Biochemist: The target is the tail terminator from Mapvirus: MKTLLFPRPKLLARTFLKEQLPAFGADMPVEHRNPDPLPERWVRLDTESGPQTLGTLDVFITAYIYNKRDSSQAEEDSGLVRSLMHDAPGVAIPYPGGPADFPWVVRSRHISGPSDLGDEDLPGASMYRVITQWTLHYLKEIST

The starting binder is: MRKRLEGNKEAIKKVIKLLEKAIKEDPILKDFLQEVKDYLEEALDEGEDVEVYINEKGNINIAKDEEVFYLYGVKL

Structure prediction before any mutation:
Amino acid sequence: MKTLLFPRPKLLARTFLKEQLPAFGADMPVEHRNPDPLPERWVRLDTESGPQTLGTLDVFITAYIYNKRDSSQAEEDSGLVRSLMHDAPGVAIPYPGGPADFPWVVRSRHISGPSDLGDEDLPGASMYRVITQWTLHYLKEIST
Amino acid sequence: MRKRLEGNKEAIKKVIKLLEKAIKEDPILKDFLQEVKDYLEEALDEGEDVEVYINEKGNINIAKDEEVFYLYGVKL
């Protein structure tokens, strides 16, 4: 019986965006929680794993793109994140604990967004939501 | 930057043949590769427009509608 481990989806998506965003002038924090104190712009990530087949894992990646004061910047940043997440297949991601320069995403599907939703917990900030489905290559095989 | 490989229909047929080889060679990823092959065969049957391209790293990708696939293990 083969047991397969997968890259941690949230860490993988964070690594990907931190690698890609600076080239577009959009270097900003990418975290799984809102930073404290809040910066001017940031991305919060959530993930929900779906079906797993042998060798692949489907996952929904939700990105929340914030700007503390500038709604136009939040909208622009959200379009960039949508495009980067959609185009992730075949792009090498330096995932910690895996081979350097490996393309972990084998499929993407745009699900939703950018959607202008706001955040009840941060009423003064602008927030857009982007949802992308990724399919991940396995990290390693474990035999017991 | 994307570069379209060839005429769409002929590129899809070539990729299907490469997928058939890759499916035989990868017992772990074969189900994923088969799903991609079935997707392309359906697109051919329906005459749908599918983009086949090489990304910046030399990897073969396909794009249709709101989906992108990286053809893991497939080489020209």

All structures and binding outcomes here are computed predictions, not measurements.

How does changing the binder's Phe32 to Leu, Phe69 to Leu and Tyr72 to His look for binding?

Structural biologist: Poor; predicted binding deteriorates. The target partners stay the same: Thr56 and Val106 for position 32, Arg107 for 69, and Phe102 and His137 for 72. The smaller side chains may cover them less fully.

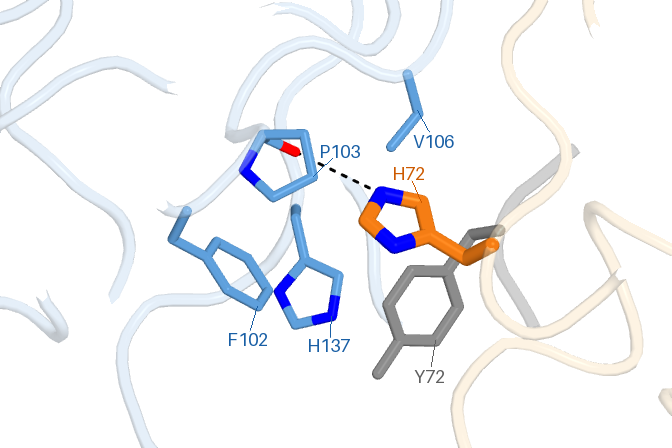
Tyr72 to His near target Phe102 and His137, with the old side chain gray, the new one orange and target residues blue. The close-ups each come from a single predicted structure, whose polar contacts are dashed; some don't hold up in repeat predictions, and the text doesn't count them.

Biochemist: Would Ile28 to Tyr, Leu29 to Asn and Glu67 to Gln be a step backward?

Structural biologist: Yes, modelled binding worsens. Tyr28 gains hydrogen bonds to target Gly55 and Glu141, but Asn29 loses leucine's packing against Gly55, His137 and Tyr138. Gln67 also reduces a salt bridge with target Arg107 to a hydrogen bond. The losses apparently outweigh the gains.

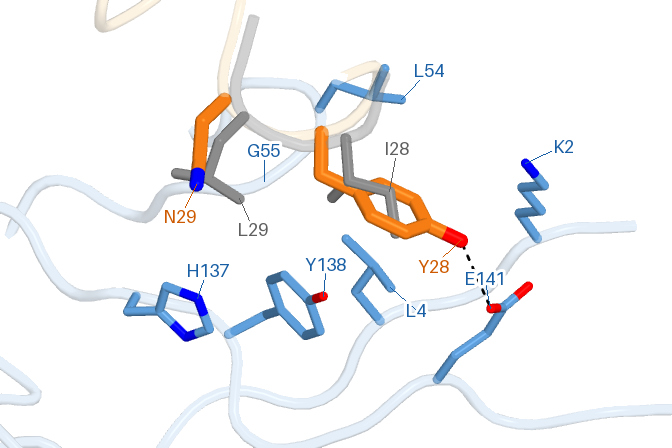
Ile28 to Tyr and Leu29 to Asn near target Gly55, His137, Tyr138 and Glu141.

Biochemist: What verdict would you give Val36 to Ala?

Structural biologist: Favourable; predicted binding goes up, and this becomes the working design. Neither side chain at this spot in the binder's second helix makes lasting contact with the target, so the contacts don't explain the gain.

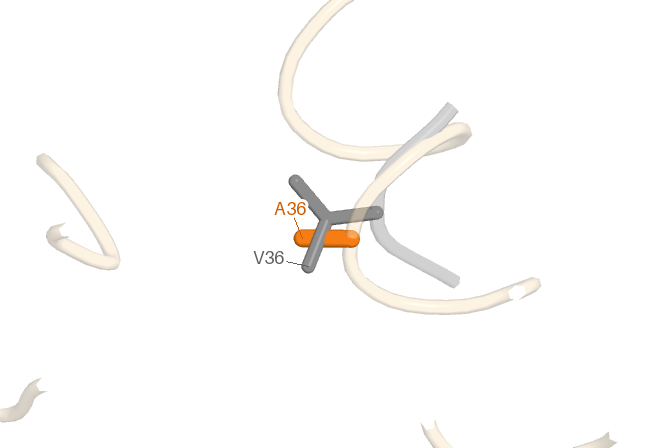
Val36 to Ala, with no target residue close enough to show.

Biochemist: Would Ile28 to Met, Glu35 to Pro and Asn61 to Lys be worth keeping?

Structural biologist: No, binding is expected to decline. Met28 lets go of target Leu54 and Tyr138, and Pro35 gives up the salt bridge to target Arg107. Proline may also strain the second helix. Lys61 adds a hydrogen bond to the backbone of target Asp87, but bonds to Gly90 nearby disappear.

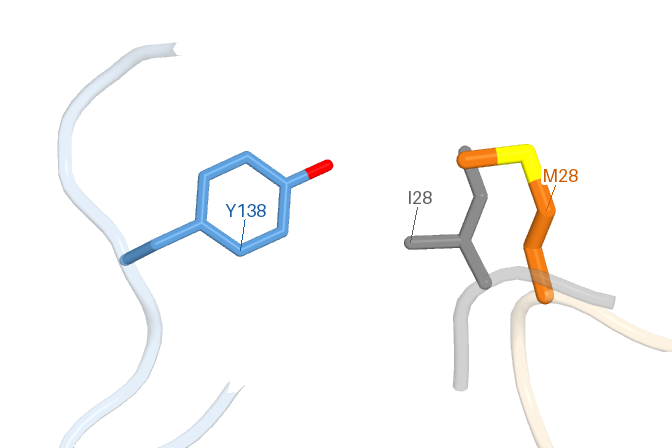
Ile28 to Met near target Tyr138, with the old binder overlaid on the new pose.

Biochemist: How does a variant with Gly7 to Asp, Asn55 to Asp and Val68 to Thr look?

Structural biologist: Very poor; computed binding deteriorates sharply. Thr68 gains a hydrogen bond to the backbone of target His86, but binder positions 55, 59 and 61 lose theirs to target Pro89 and Gly90. Aspartate may be unwelcome there, since it cannot donate to backbone carbonyls. Position 7 stays off the interface.

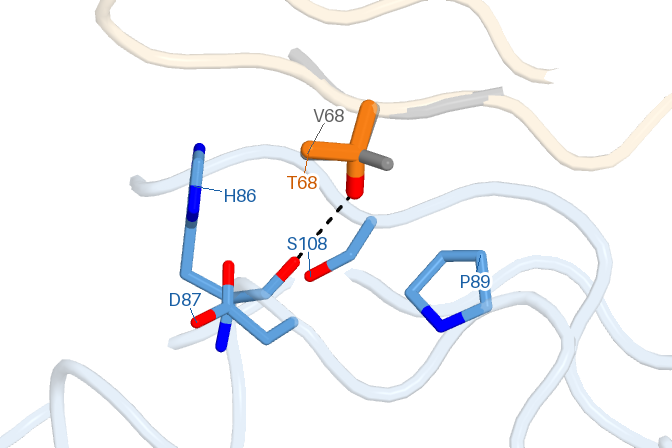
Val68 to Thr near target His86, Pro89 and Ser108.

Biochemist: Would Pro27 to His, Glu66 to Arg and Phe69 to Tyr set the binder back?

Structural biologist: Yes, predicted binding worsens greatly. Glu66 forms a salt bridge with target Arg82, and arginine replaces it with a like charge, a plausible cause. His27 makes no lasting contact, and Tyr69's new hydrogen bond to target Arg107 doesn't rescue the variant.

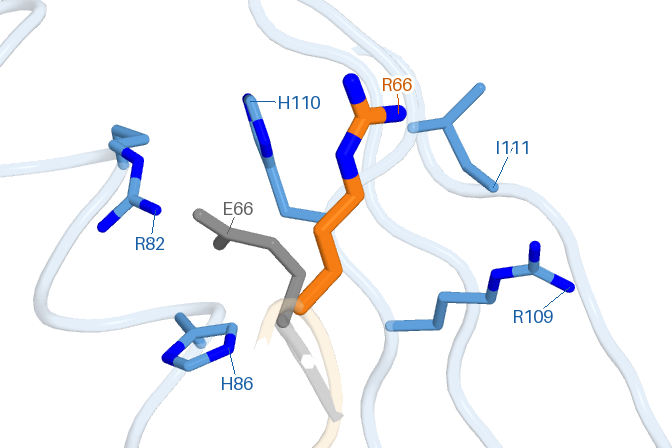
Glu66 to Arg near target Arg82, His86 and His110.

Biochemist: What is your verdict on Asn55 to Leu, Lys57 to Asn and Val68 to Thr?

Structural biologist: Favourable; modelled binding rises, and all three enter the working design. Leu55, in the first strand, rests against target Gly90 in place of a hydrogen bond. Thr68, shaped like valine, keeps its packing while its hydroxyl bonds to the backbone of target His86. Together these may outweigh losing Lys57's salt bridge to target Asp101.

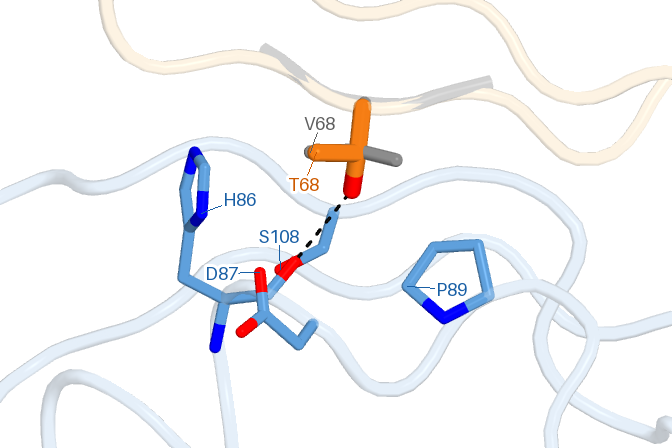
Val68 to Thr beside target His86, Asp87, Pro89 and Ser108.

Biochemist: If Ile28 to Asp, Phe32 to Glu and Tyr70 to Met were adopted, would they be worth keeping?

Structural biologist: No, predicted binding declines steeply, and the binder can't be placed with confidence. The original residues cover largely nonpolar target surface, including Tyr138, Val106 and Pro103. Adding charges and removing rings probably spoils that fit.

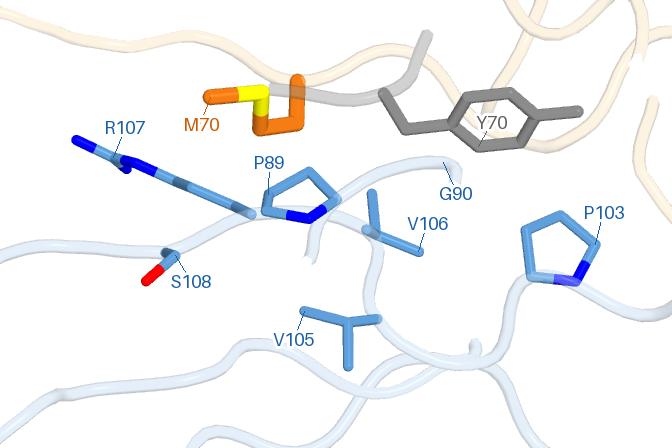
Tyr70 to Met near target Pro89, Pro103 and Val106.

Biochemist: How do Ile28 to Lys, Glu66 to Asp and Tyr70 to Glu look?

Structural biologist: Very poor; expected binding falls a long way. Lys28 gains a salt bridge to target Glu141, and Asp66 keeps the one to target Arg82. However, Glu70 loses tyrosine's packing against target Val106 and puts a charge beside Pro89 and Pro103, where shedding water is likely costly.

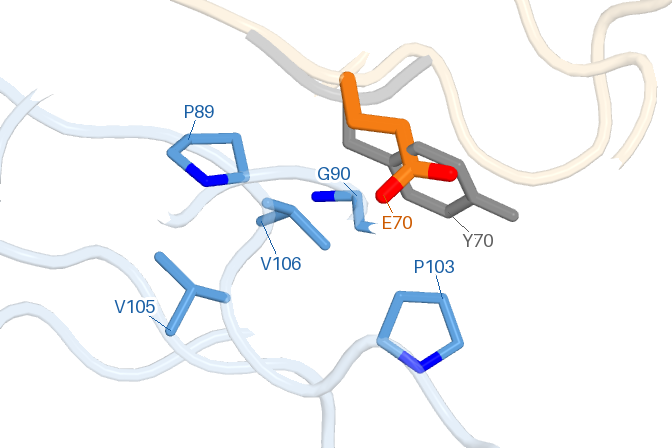
Tyr70 to Glu near target Pro89, Gly90, Pro103 and Val106.

Biochemist: Would Tyr70 to Phe alone be a step backward?

Structural biologist: Yes, computed binding worsens. The ring keeps the same contacts without its hydroxyl, so they offer little explanation, although binder Leu55 does slip away from target Gly90.

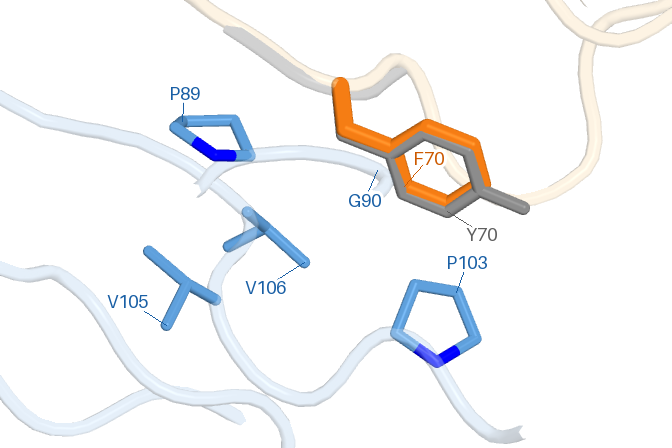
Tyr70 to Phe near target Pro89, Gly90, Pro103 and Val106.

Biochemist: How would you judge Ile28 to Ala, Glu66 to Asp and Tyr70 to Pro?

Structural biologist: Very unfavourably; predicted binding drops sharply and the binder sits differently. Ala28 only grazes the target, Asp66 disengages, and Pro70 lies against target Arg107 and Arg109. Proline lacks a backbone amide hydrogen, so it may break the third strand's pairing with target Val106.

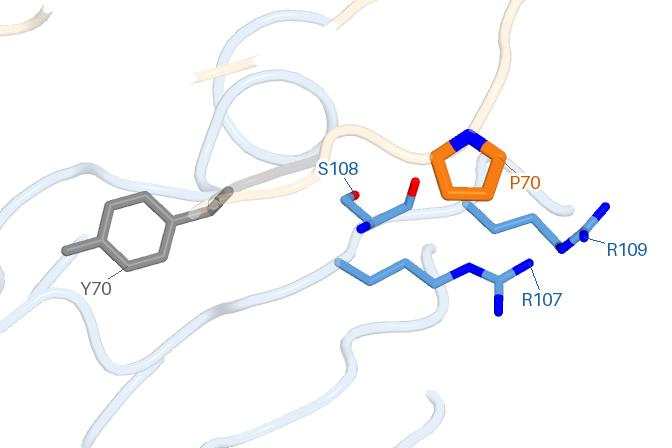
Tyr70 to Pro near target Arg107, Ser108 and Arg109, with the old binder overlaid on the new pose.

Biochemist: Would Glu66 to Asp, Glu67 to Asp and Tyr72 to Pro be worth adopting?

Structural biologist: Yes, modelled binding improves, making this the working design. Asp66 retains the salt bridge to target Arg82, while Asp67 pairs with target Arg109 as well as Arg107. Pro72 trades target Phe102 for Val106 while keeping His137, and binder Phe32 gains contact with target Thr135. Shorter acids may suit these arginines, but no substitution can be credited alone.

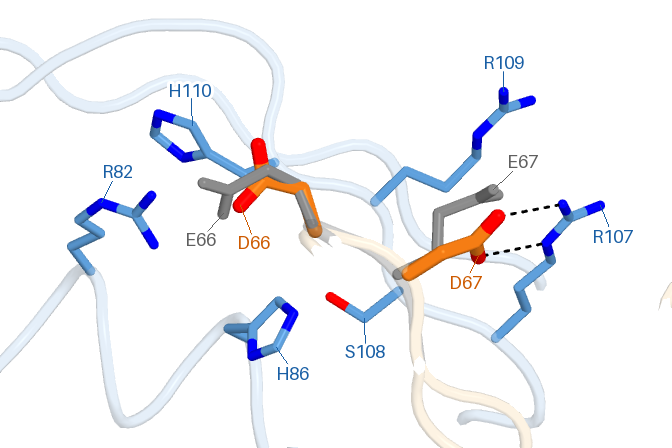
Glu66 to Asp and Glu67 to Asp near target Arg82, Arg107 and Arg109.

Biochemist: How do Asp31 to Gln, Leu55 to Asp and Thr68 to Val look for binding?

Structural biologist: Poor; predicted binding deteriorates. Gln31 reaches target Thr53, but Asp55 loses contact with target Gly90, and Val68 gives up threonine's hydrogen bonds to target His86.

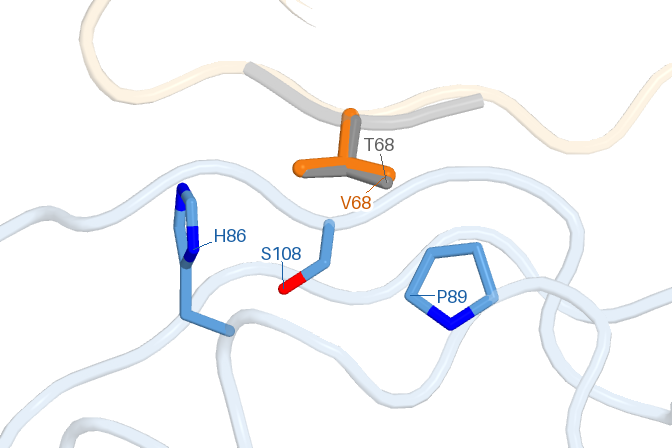
Thr68 to Val near target His86, Pro89 and Ser108.

Biochemist: Would Asp31 to Gln and Thr68 to Val be a step backward with Tyr70 to Phe instead?

Structural biologist: No, the prediction is more like standing still, so the working design stays. Positions 31 and 68 change contacts as before, and Phe70 preserves tyrosine's. That points to Asp55 as the previous variant's likely liability, and suggests phenylalanine's cost depends on context.

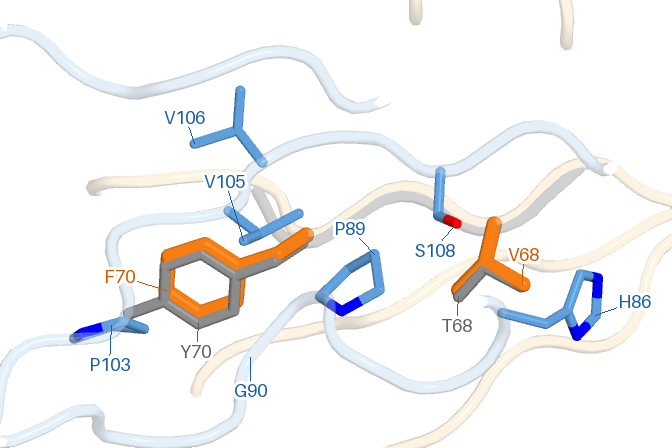
Tyr70 to Phe and Thr68 to Val near target His86, Pro89 and Val106.

Biochemist: What verdict would you give Leu29 to Met, Asn61 to Ile and Thr68 to Val?

Structural biologist: Neutral; computed binding is flat, and they aren't kept. Met29 extends its packing to target Thr56 and His137. That perhaps offsets the lost hydrogen bonds to target Pro89 and His86 and the lost packing at Gly90.

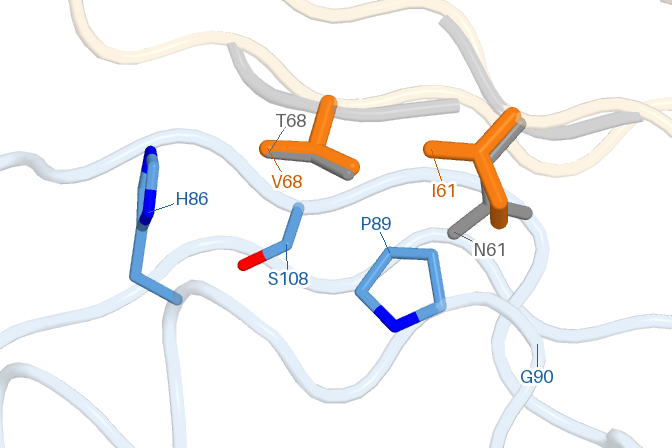
Thr68 to Val and Asn61 to Ile near target His86, Pro89 and Gly90.

Biochemist: Would Phe32 to Tyr, Leu55 to Phe and Tyr70 to Arg be worth keeping?

Structural biologist: No, binding is predicted to decline severely. Tyr32 bonds to the backbone of target Val106 but leaves Arg107 and Thr135, while Phe55 still touches target Gly90. Arg70 loses the ring's packing against target Pro89 and Gly90, again suggesting that this patch dislikes charge.

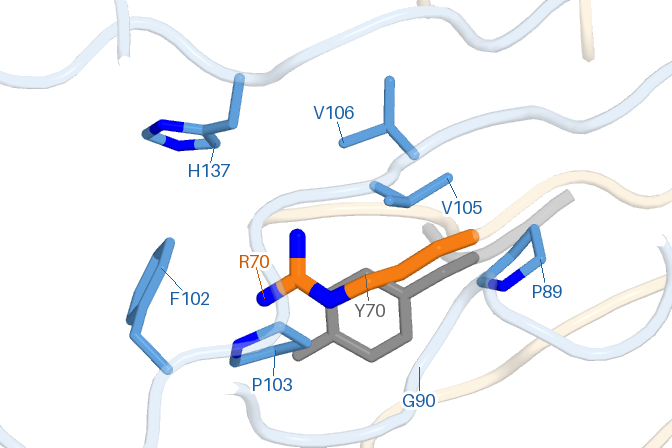
Tyr70 to Arg near target Pro89, Gly90, Pro103 and Val106.

Biochemist: How do Leu18 to Ala, Asn61 to Ile and Tyr70 to Phe look?

Structural biologist: Unremarkable, with expected binding about the same, so they aren't kept. Position 18, in the first helix, is off the interface, and Phe70 packs like tyrosine. Ile61 drops the hydrogen bond to target Pro89, and contacts with Gly90 and His86 nearby loosen, at no evident net cost.

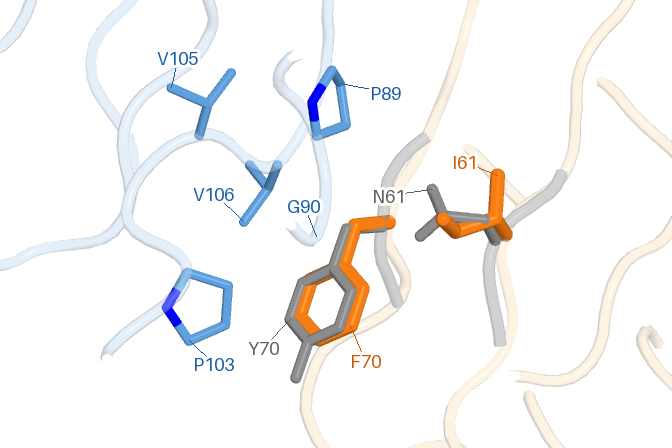
Tyr70 to Phe and Asn61 to Ile near target Pro89, Gly90 and Val106.

Biochemist: Which design comes out best overall?

Structural biologist: The one carrying Val36 to Ala, Asn55 to Leu, Lys57 to Asn, Glu66 to Asp, Glu67 to Asp, Val68 to Thr and Tyr72 to Pro. It is predicted to bind far better than the starting binder, with a confidently modelled interface.

Its sequence is: MRKRLEGNKEAIKKVIKLLEKAIKEDPILKDFLQEAKDYLEEALDEGEDVEVYILENGNINIAKDDDTFYLPGVKL

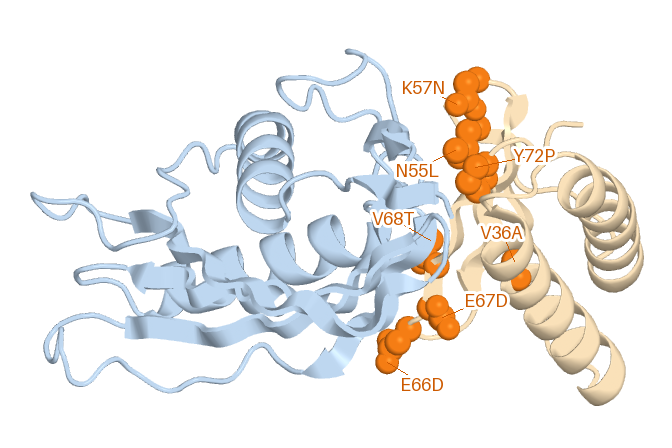
The whole complex, with the target pale blue, the binder pale orange and side chains that differ from the start as orange spheres.

Biochemist: So what does this target want from a binder?

Structural biologist: The predictions favour backbone pairing of binder positions 66, 68 and 70 with target His110, Ser108 and Val106. Around that pairing, acids at binder 35, 66 and 67 meet target Arg82, Arg107 and Arg109. Position 70 suits an aromatic ring, preferably tyrosine, over target Pro89, Pro103 and Val106. Threonine at 68 both packs and hydrogen-bonds, though valine is tolerated in some combinations.

Nonpolar side chains complete the favoured interface: binder Ile28 and Leu29 against target Tyr138, Phe32 and Pro72 against target Val106, Leu55 against target Gly90, and Phe69 along target Arg107. Alanine at 36 helps without direct contact.

The predictions argue against charge or proline at 70, arginine at 66, aspartate at 55, and strongly polar residues at 29 or 32. Those warnings are inferences, since each comes from variants with several substitutions.